# Shaping a nanobody against a heme-binding protein

The target is a heme-binding protein from Actinomycetes, or possibly one domain of it. The site combines a helical stretch with nearby loops and presents aromatic, polar and positively charged side chains.

Target sequence: MTQQQPFTVIRIYPDFELRHYPKYVLVQAAIESNFATGANLGFRPLFRFITGDNATSTKYSMTAPVIQEEKGATSQVVSFVLPDGVDEATVPLPRDGTVTITRVAPHEAAVQAFSGGWKEKRVRERASRLLIAVRREGLSPRGTPYFARFDPPWKPGFLKHNEVLVRLDSTE

Starting nanobody: QVQLVESGGGLVQPGGRLRLSCAASGFDFSTALMQWYRQSPGTERELVAAIFSYSDYADYGDSVKGRFTISRDNAKTTVYLEMNSLKPEDTATYYCSAMTPRDDYWGRGTQVTVSS

Predicted complex (target, then binder):
């Protein structure tokens, strides 16, 4: 079983789940593509990193989810989440210039699960619906929505378990 | 040159067992995600099991969980699939696959037939 990114559920709303995410480290690949193809193109550079293509030849286990964020119409960032318990200070520099390491502070997020394809129109619709739902509940989104795939591309049901997420400003 | 050579297939009765082997060469085995897939005529290729060379991570397709075990011998650069409690539905060509930093590679496959 693939390790999953840890979180705790704070509250369940009608249209989304409010979660707390403890700190984590992302390995990110910047990809020039549309949203639908970004995860496939980003997978190989990230796989290289976790199998040792980095300054110390350190290897990491594969985890879930794989995160994708749209930076523009043809610009995507695809991320692996490093395993829980990895010492942030020991994470080596990538060798691939398209790969970066991002340390994420603890945060809250609104999350909505979905299944099905990642076509551009569907992605925008889900992001918009989540933002509307979050604001209707009086919460304040921080930044733009991002997406998570929980099934790796080689596993049956690849498109069955997905999430759309948005980080929130601290309440109170 | 990358080579993945499957062996151990054959004809077996329902409830029987088989052990498949995949001898790998031509790439750095320590960086690979090694996999077994299967395919019956007229169907899509289905993941059976996957294992990393450097961790205890192993994953299985839902239809084979509890019956099949993937393992590896890093010194021999070989991956195994232990198949127990075989059913007629397990009849397929079984393929070894390597996902590596450079590319994905496939073996030629070995036939497993489960029949009375």

All structures and binding effects here are computed estimates that still need experimental confirmation. Numbering is sequential along each chain, without an antibody scheme. Each design makes replacements in the parent, the best binder so far.

## 1. What does alanine 58 to threonine do?

The replacement is predicted to strengthen binding and is carried forward. In CDR2, Ala58 shares a backbone hydrogen bond with target Met1. Thr58 has no stable contact, but neighboring binder Tyr57 now rests against target Met62, which may outweigh the lost bond.

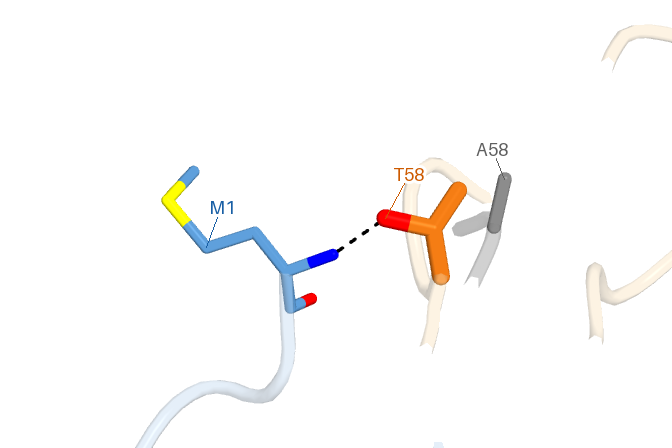
Alanine 58 to threonine near target Met1, with the old side chain gray, the new one orange and the target blue. Here and below, any dashes link polar atoms that lie close in one sampled model; the text counts only contacts that most of the models share.

## 2. How does threonine 31 to serine fare?

Predicted binding is improved, and Ser31 stays. In CDR1, Thr31 only grazes target Phe47, Thr51 and Lys59, whereas serine hydrogen-bonds to that lysine. Binder Phe52 also reaches target Ile50. Removing a methyl group may let the hydroxyl orient better.

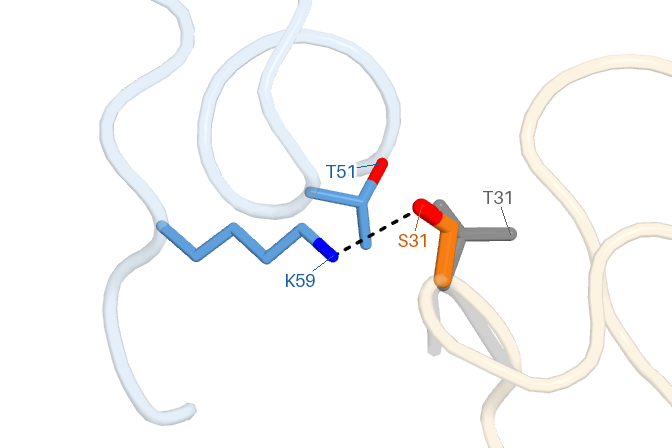
Threonine 31 to serine, with target Thr51 and Lys59.

## 3. What follows from serine 55 to glutamine?

This CDR2 replacement is computed to be unfavorable, so the parent stays. Glutamine keeps serine's packing against target Ser61 and adds a hydrogen bond to it. However, binder Phe52 loses contact with target Ile50, and binder Tyr54 loses both a hydrogen bond to that residue's backbone and packing against target Tyr60. Here the new bond apparently cannot repay those losses.

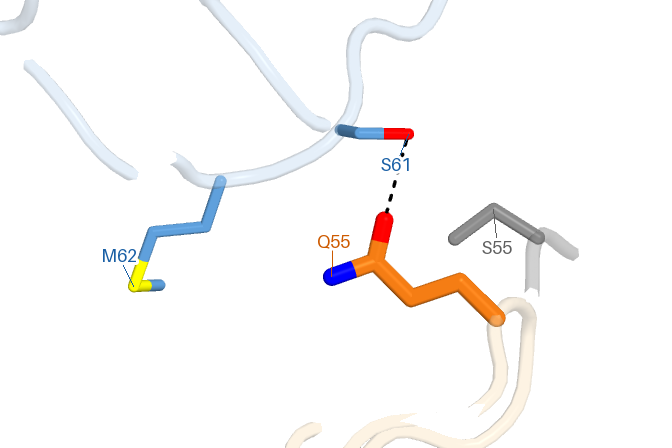
Serine 55 to glutamine, with target Ser61 and Met62.

## 4. What about leucine 33 to isoleucine, serine 53 to threonine and serine 55 to glutamine?

Together they are predicted to strengthen binding greatly, and all three are kept. Ile33 in CDR1 lies against target Phe47 and Trp154, as leucine does. Position 53 in CDR2 has no lasting contact either way. Gln55 retains target Ser61 and reaches Met62, packing against it and hydrogen-bonding to its backbone.

Binder Ala50 and Phe52 gain contact with target Trp154, and binder Ser31 with target Thr51. Phe52 leaves target Phe47 and Ile50, and binder Tyr54 loses its bond to the latter's backbone. This design alone cannot divide the credit.

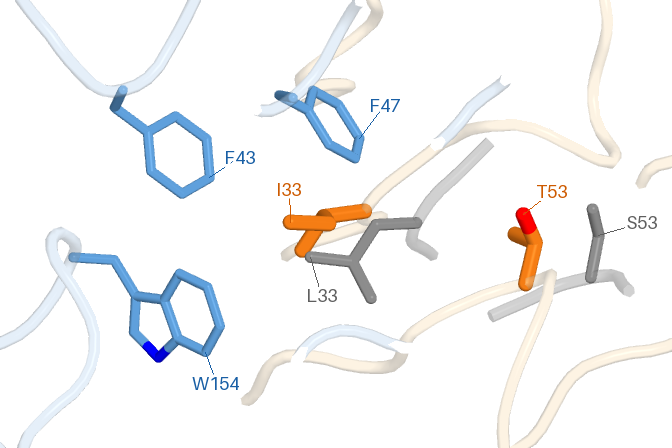
Leucine 33 to isoleucine and serine 53 to threonine, with target Phe43, Phe47 and Trp154.

## 5. How do alanine 32 to tyrosine, glutamine 55 to phenylalanine and aspartate 56 to methionine fare?

Predicted binding is sharply reduced, and the parent stays. Binder Ala32 and Asp56 only brush target Phe47 and Met1, respectively, while Gln55 bonds to the target backbone, which a phenylalanine side chain cannot do. The new design cannot be placed reliably, so the cause is uncertain.

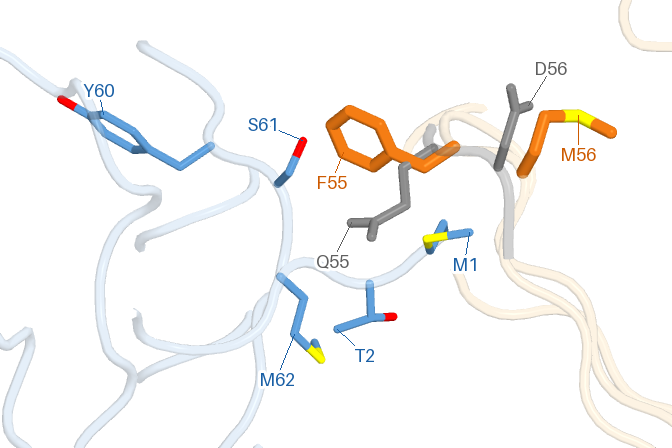
Glutamine 55 to phenylalanine and aspartate 56 to methionine, overlaid on the parent's pose near target Met1, Ser61 and Met62.

## 6. What about aspartate 28 to tyrosine, serine 30 to alanine and proline 101 to histidine?

The combination is predicted to weaken binding and is dropped. In CDR1, position 28 still only skims target Lys59, while position 30 loses its hydroxyl and bonds to that lysine through the backbone. In CDR3, His101 preserves proline's contacts with target Arg48, meets Phe47 and hydrogen-bonds to Thr51, whose backbone also bonds to binder Ser31. These gains leave the result unexplained.

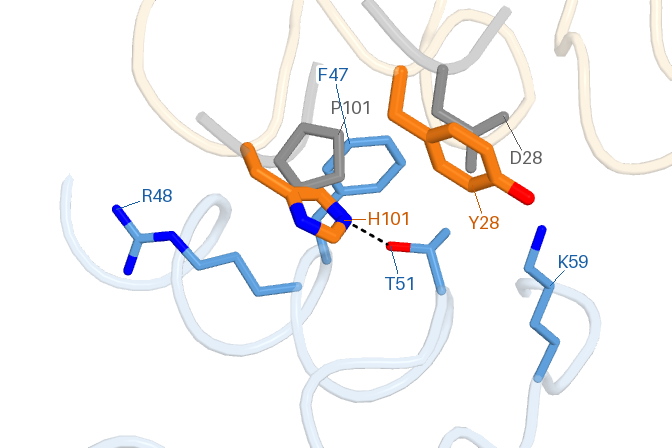
Proline 101 to histidine and aspartate 28 to tyrosine, with target Phe47, Arg48, Thr51 and Lys59.

## 7. What do serine 30 to glycine, glutamine 55 to glutamate and methionine 99 to phenylalanine do?

They are computed to be highly unfavorable together, and none is kept. Gly30 releases target Lys59, and Glu55 releases target Ser61 and Met62. In CDR3, Phe99 keeps target Phe43 but trades Trp154 for Arg44 and Phe47. Binder Ser31 and Tyr54 also lose contacts, so the cost may be spread across several loops.

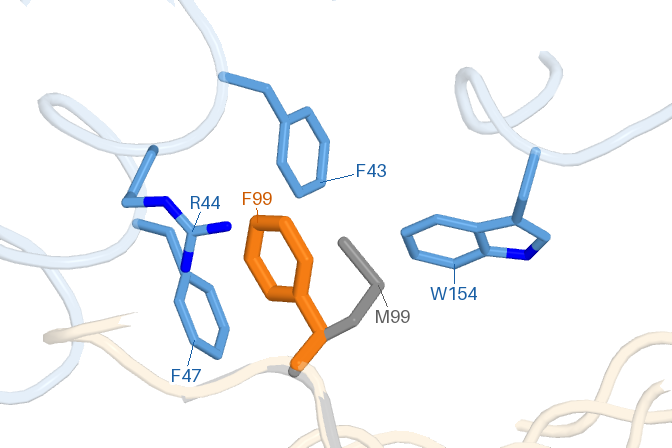
Methionine 99 to phenylalanine, with target Phe43, Arg44, Phe47 and Trp154.

## 8. How does aspartate 56 to histidine fare?

It is predicted to be very harmful, so Asp56 remains. This CDR2 aspartate lightly touches target Met1, and histidine finds no steady partner. So small a contact change does not explain so large an effect.

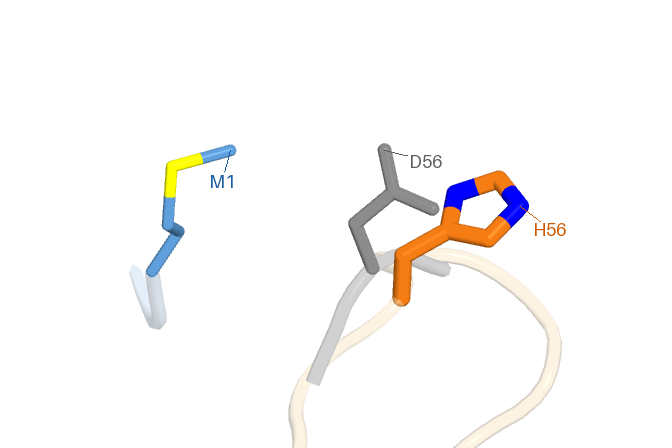
Aspartate 56 to histidine, with target Met1.

## 9. What follows from aspartate 59 to arginine?

Predicted binding is greatly reduced, and the parent stays. Asp59 in CDR2 lies against target Lys155 and forms a salt bridge with it. Arginine instead pairs with target Asp151 and touches Pro152, while binder Ala50 loses target Trp154. The new salt bridge seems a poor substitute.

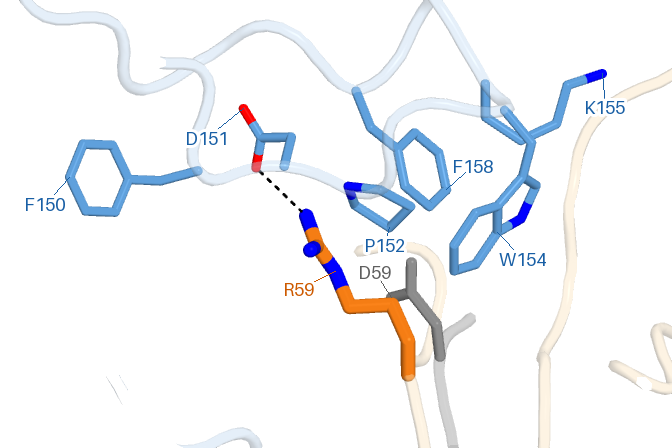
Aspartate 59 to arginine, with target Asp151, Pro152, Trp154 and Lys155.

## 10. What does isoleucine 33 to tyrosine do?

The replacement is predicted to weaken binding severely and is discarded. Ile33 nestles against target Phe47 and Trp154. Tyrosine may be too bulky there, although no trustworthy placement of this design is available to show it.

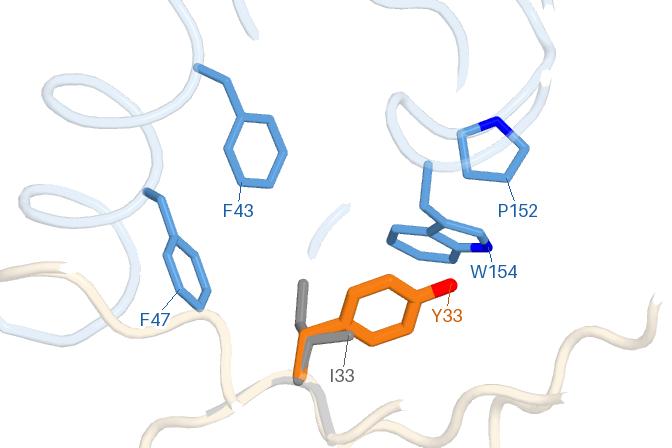
Isoleucine 33 to tyrosine, overlaid on the parent's pose near target Phe47 and Trp154.

## 11. What about alanine 50 to serine?

It is predicted to be harmless but brings no clear gain, so Ala50 stays. This CDR2 position exchanges packing against target Trp154 for a hydrogen bond to it, apparently an even trade.

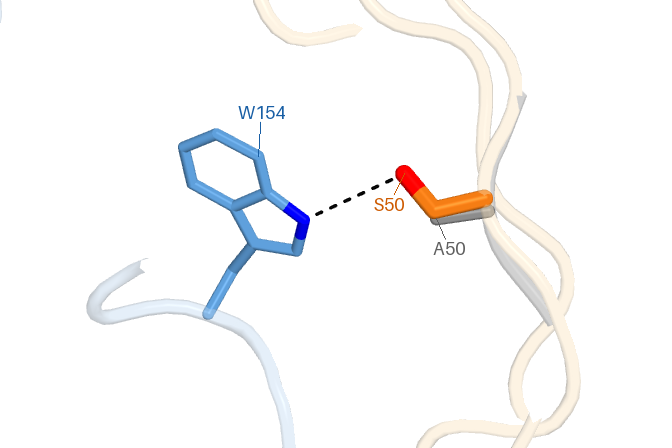
Alanine 50 to serine, with target Trp154.

## 12. How do isoleucine 33 to proline, alanine 50 to glycine and tyrosine 54 to phenylalanine fare?

This design is computed to be strongly unfavorable and is set aside. In the parent, Ala50 meets target Trp154, Tyr54 meets target Phe47, and Ile33 meets both. Changing all three may disrupt this packing, but the modelled complex is too uncertain to tell.

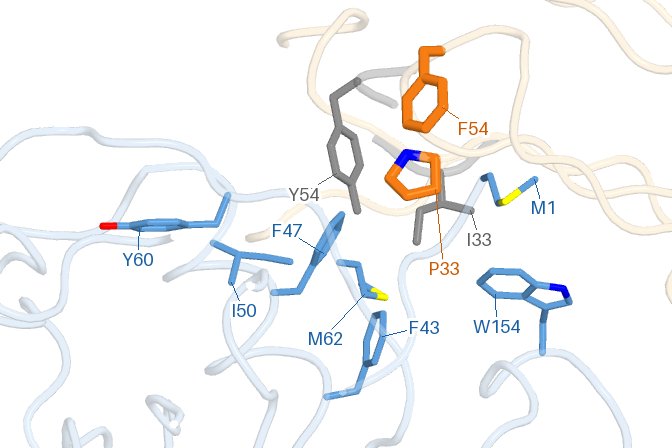
Tyrosine 54 to phenylalanine and isoleucine 33 to proline, overlaid on the parent's pose near target Phe47, Met62 and Trp154.

## 13. What about tyrosine 57 to glycine, aspartate 59 to asparagine and proline 101 to lysine?

The trio is predicted to be very harmful and is not kept. It removes the ring touching target Thr2 and Trp154, neutralizes the partner of target Lys155, and adds positive charge where proline meets target Arg48. Any of these could matter, but no dependable bound structure emerges.

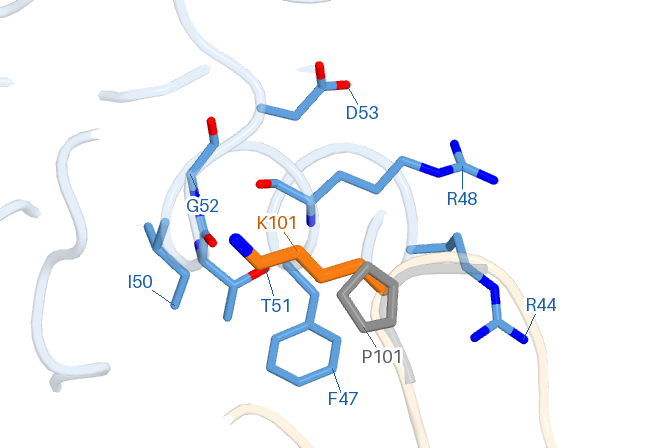
Proline 101 to lysine, overlaid on the parent's pose near target Arg44, Phe47, Arg48 and Thr51.

## 14. What does serine 30 to asparagine do?

Predicted binding is essentially unchanged, and Ser30 remains. Serine hydrogen-bonds to target Lys59, and asparagine does so through its backbone, suggesting some freedom in this side chain.

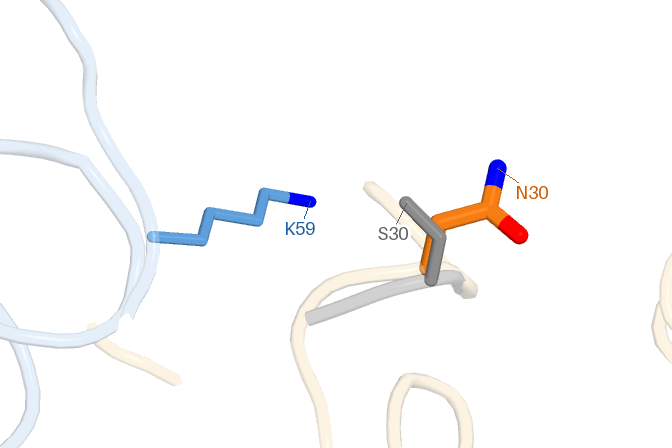
Serine 30 to asparagine, with target Lys59.

## 15. How does glutamine 55 to serine fare?

Restoring serine is predicted to weaken binding greatly, so Gln55 stays. The shorter side chain loses target Met62 and scarcely reaches Ser61, while binder Ser31 loses its packing against target Thr51. Glutamine's value thus appears to depend on context: it is unfavorable in design 3, but favorable alongside Ile33 and Thr53, where it bonds to the target backbone.

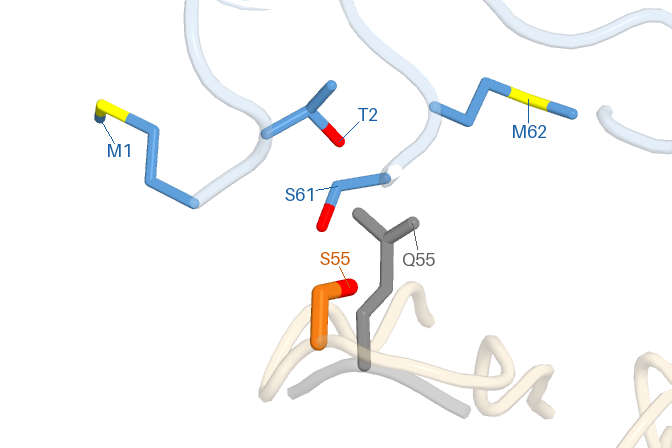
Glutamine 55 to serine, with target Ser61 and Met62.

## 16. What follows from isoleucine 33 to leucine?

This reversal is computed to be highly unfavorable, and Ile33 stays. Both isomers contact target Phe47 and Trp154. With leucine, binder Phe52 and Met99 gain target Phe47, but binder Ser31, Ala50 and Tyr54 lose their packing against target Thr51, Trp154 and Phe47, respectively. Isoleucine's branching near the backbone may help seat its neighbors.

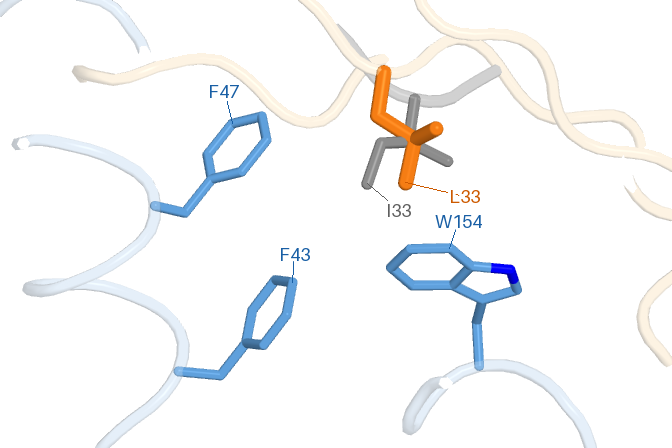
Isoleucine 33 to leucine, with target Phe43, Phe47 and Trp154.

## What the predictions favor

Design 4 is the best overall, with predicted binding greatly improved over the start and a confidently modelled interface. Its new residues are Ser31, Ile33, Thr53, Gln55 and Thr58, although Thr53 is never tested alone.

Final sequence: QVQLVESGGGLVQPGGRLRLSCAASGFDFSSAIMQWYRQSPGTERELVAAIFTYQDYTDYGDSVKGRFTISRDNAKTTVYLEMNSLKPEDTATYYCSAMTPRDDYWGRGTQVTVSS

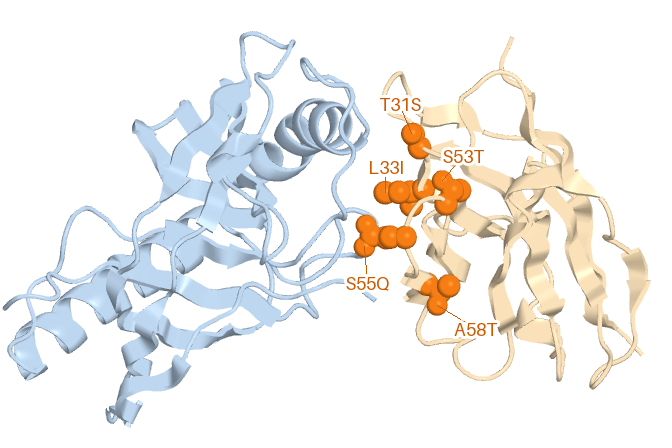
The final complex, with the target pale blue, the binder pale orange and side chains differing from the start as orange spheres.

The predictions favor close packing around the target's aromatic residues. Binder Ile33, Gln35, Leu47, Ala50, Phe52, Tyr57 and Met99 surround target Trp154. Ile33 and Tyr54 cover target Phe47, and Met99 meets target Phe43. Position 33 prefers isoleucine, while position 50 accepts a small alanine or serine.

Polar contacts frame this core. The favored binder offers Ser31 and either serine or asparagine at 30 to target Lys59, and Asp59 to target Lys155. Given Ile33 and Thr53, its Gln55 reaches the backbone of target Met62. In CDR3, Asp104 and the Thr100 backbone hold target Arg44, while Pro101 meets target Arg48.

The predictions argue against leucine or tyrosine at binder position 33, serine at 55 in this setting, histidine at 56 and arginine at 59. They also suggest judging each new contact by what its neighbors lose.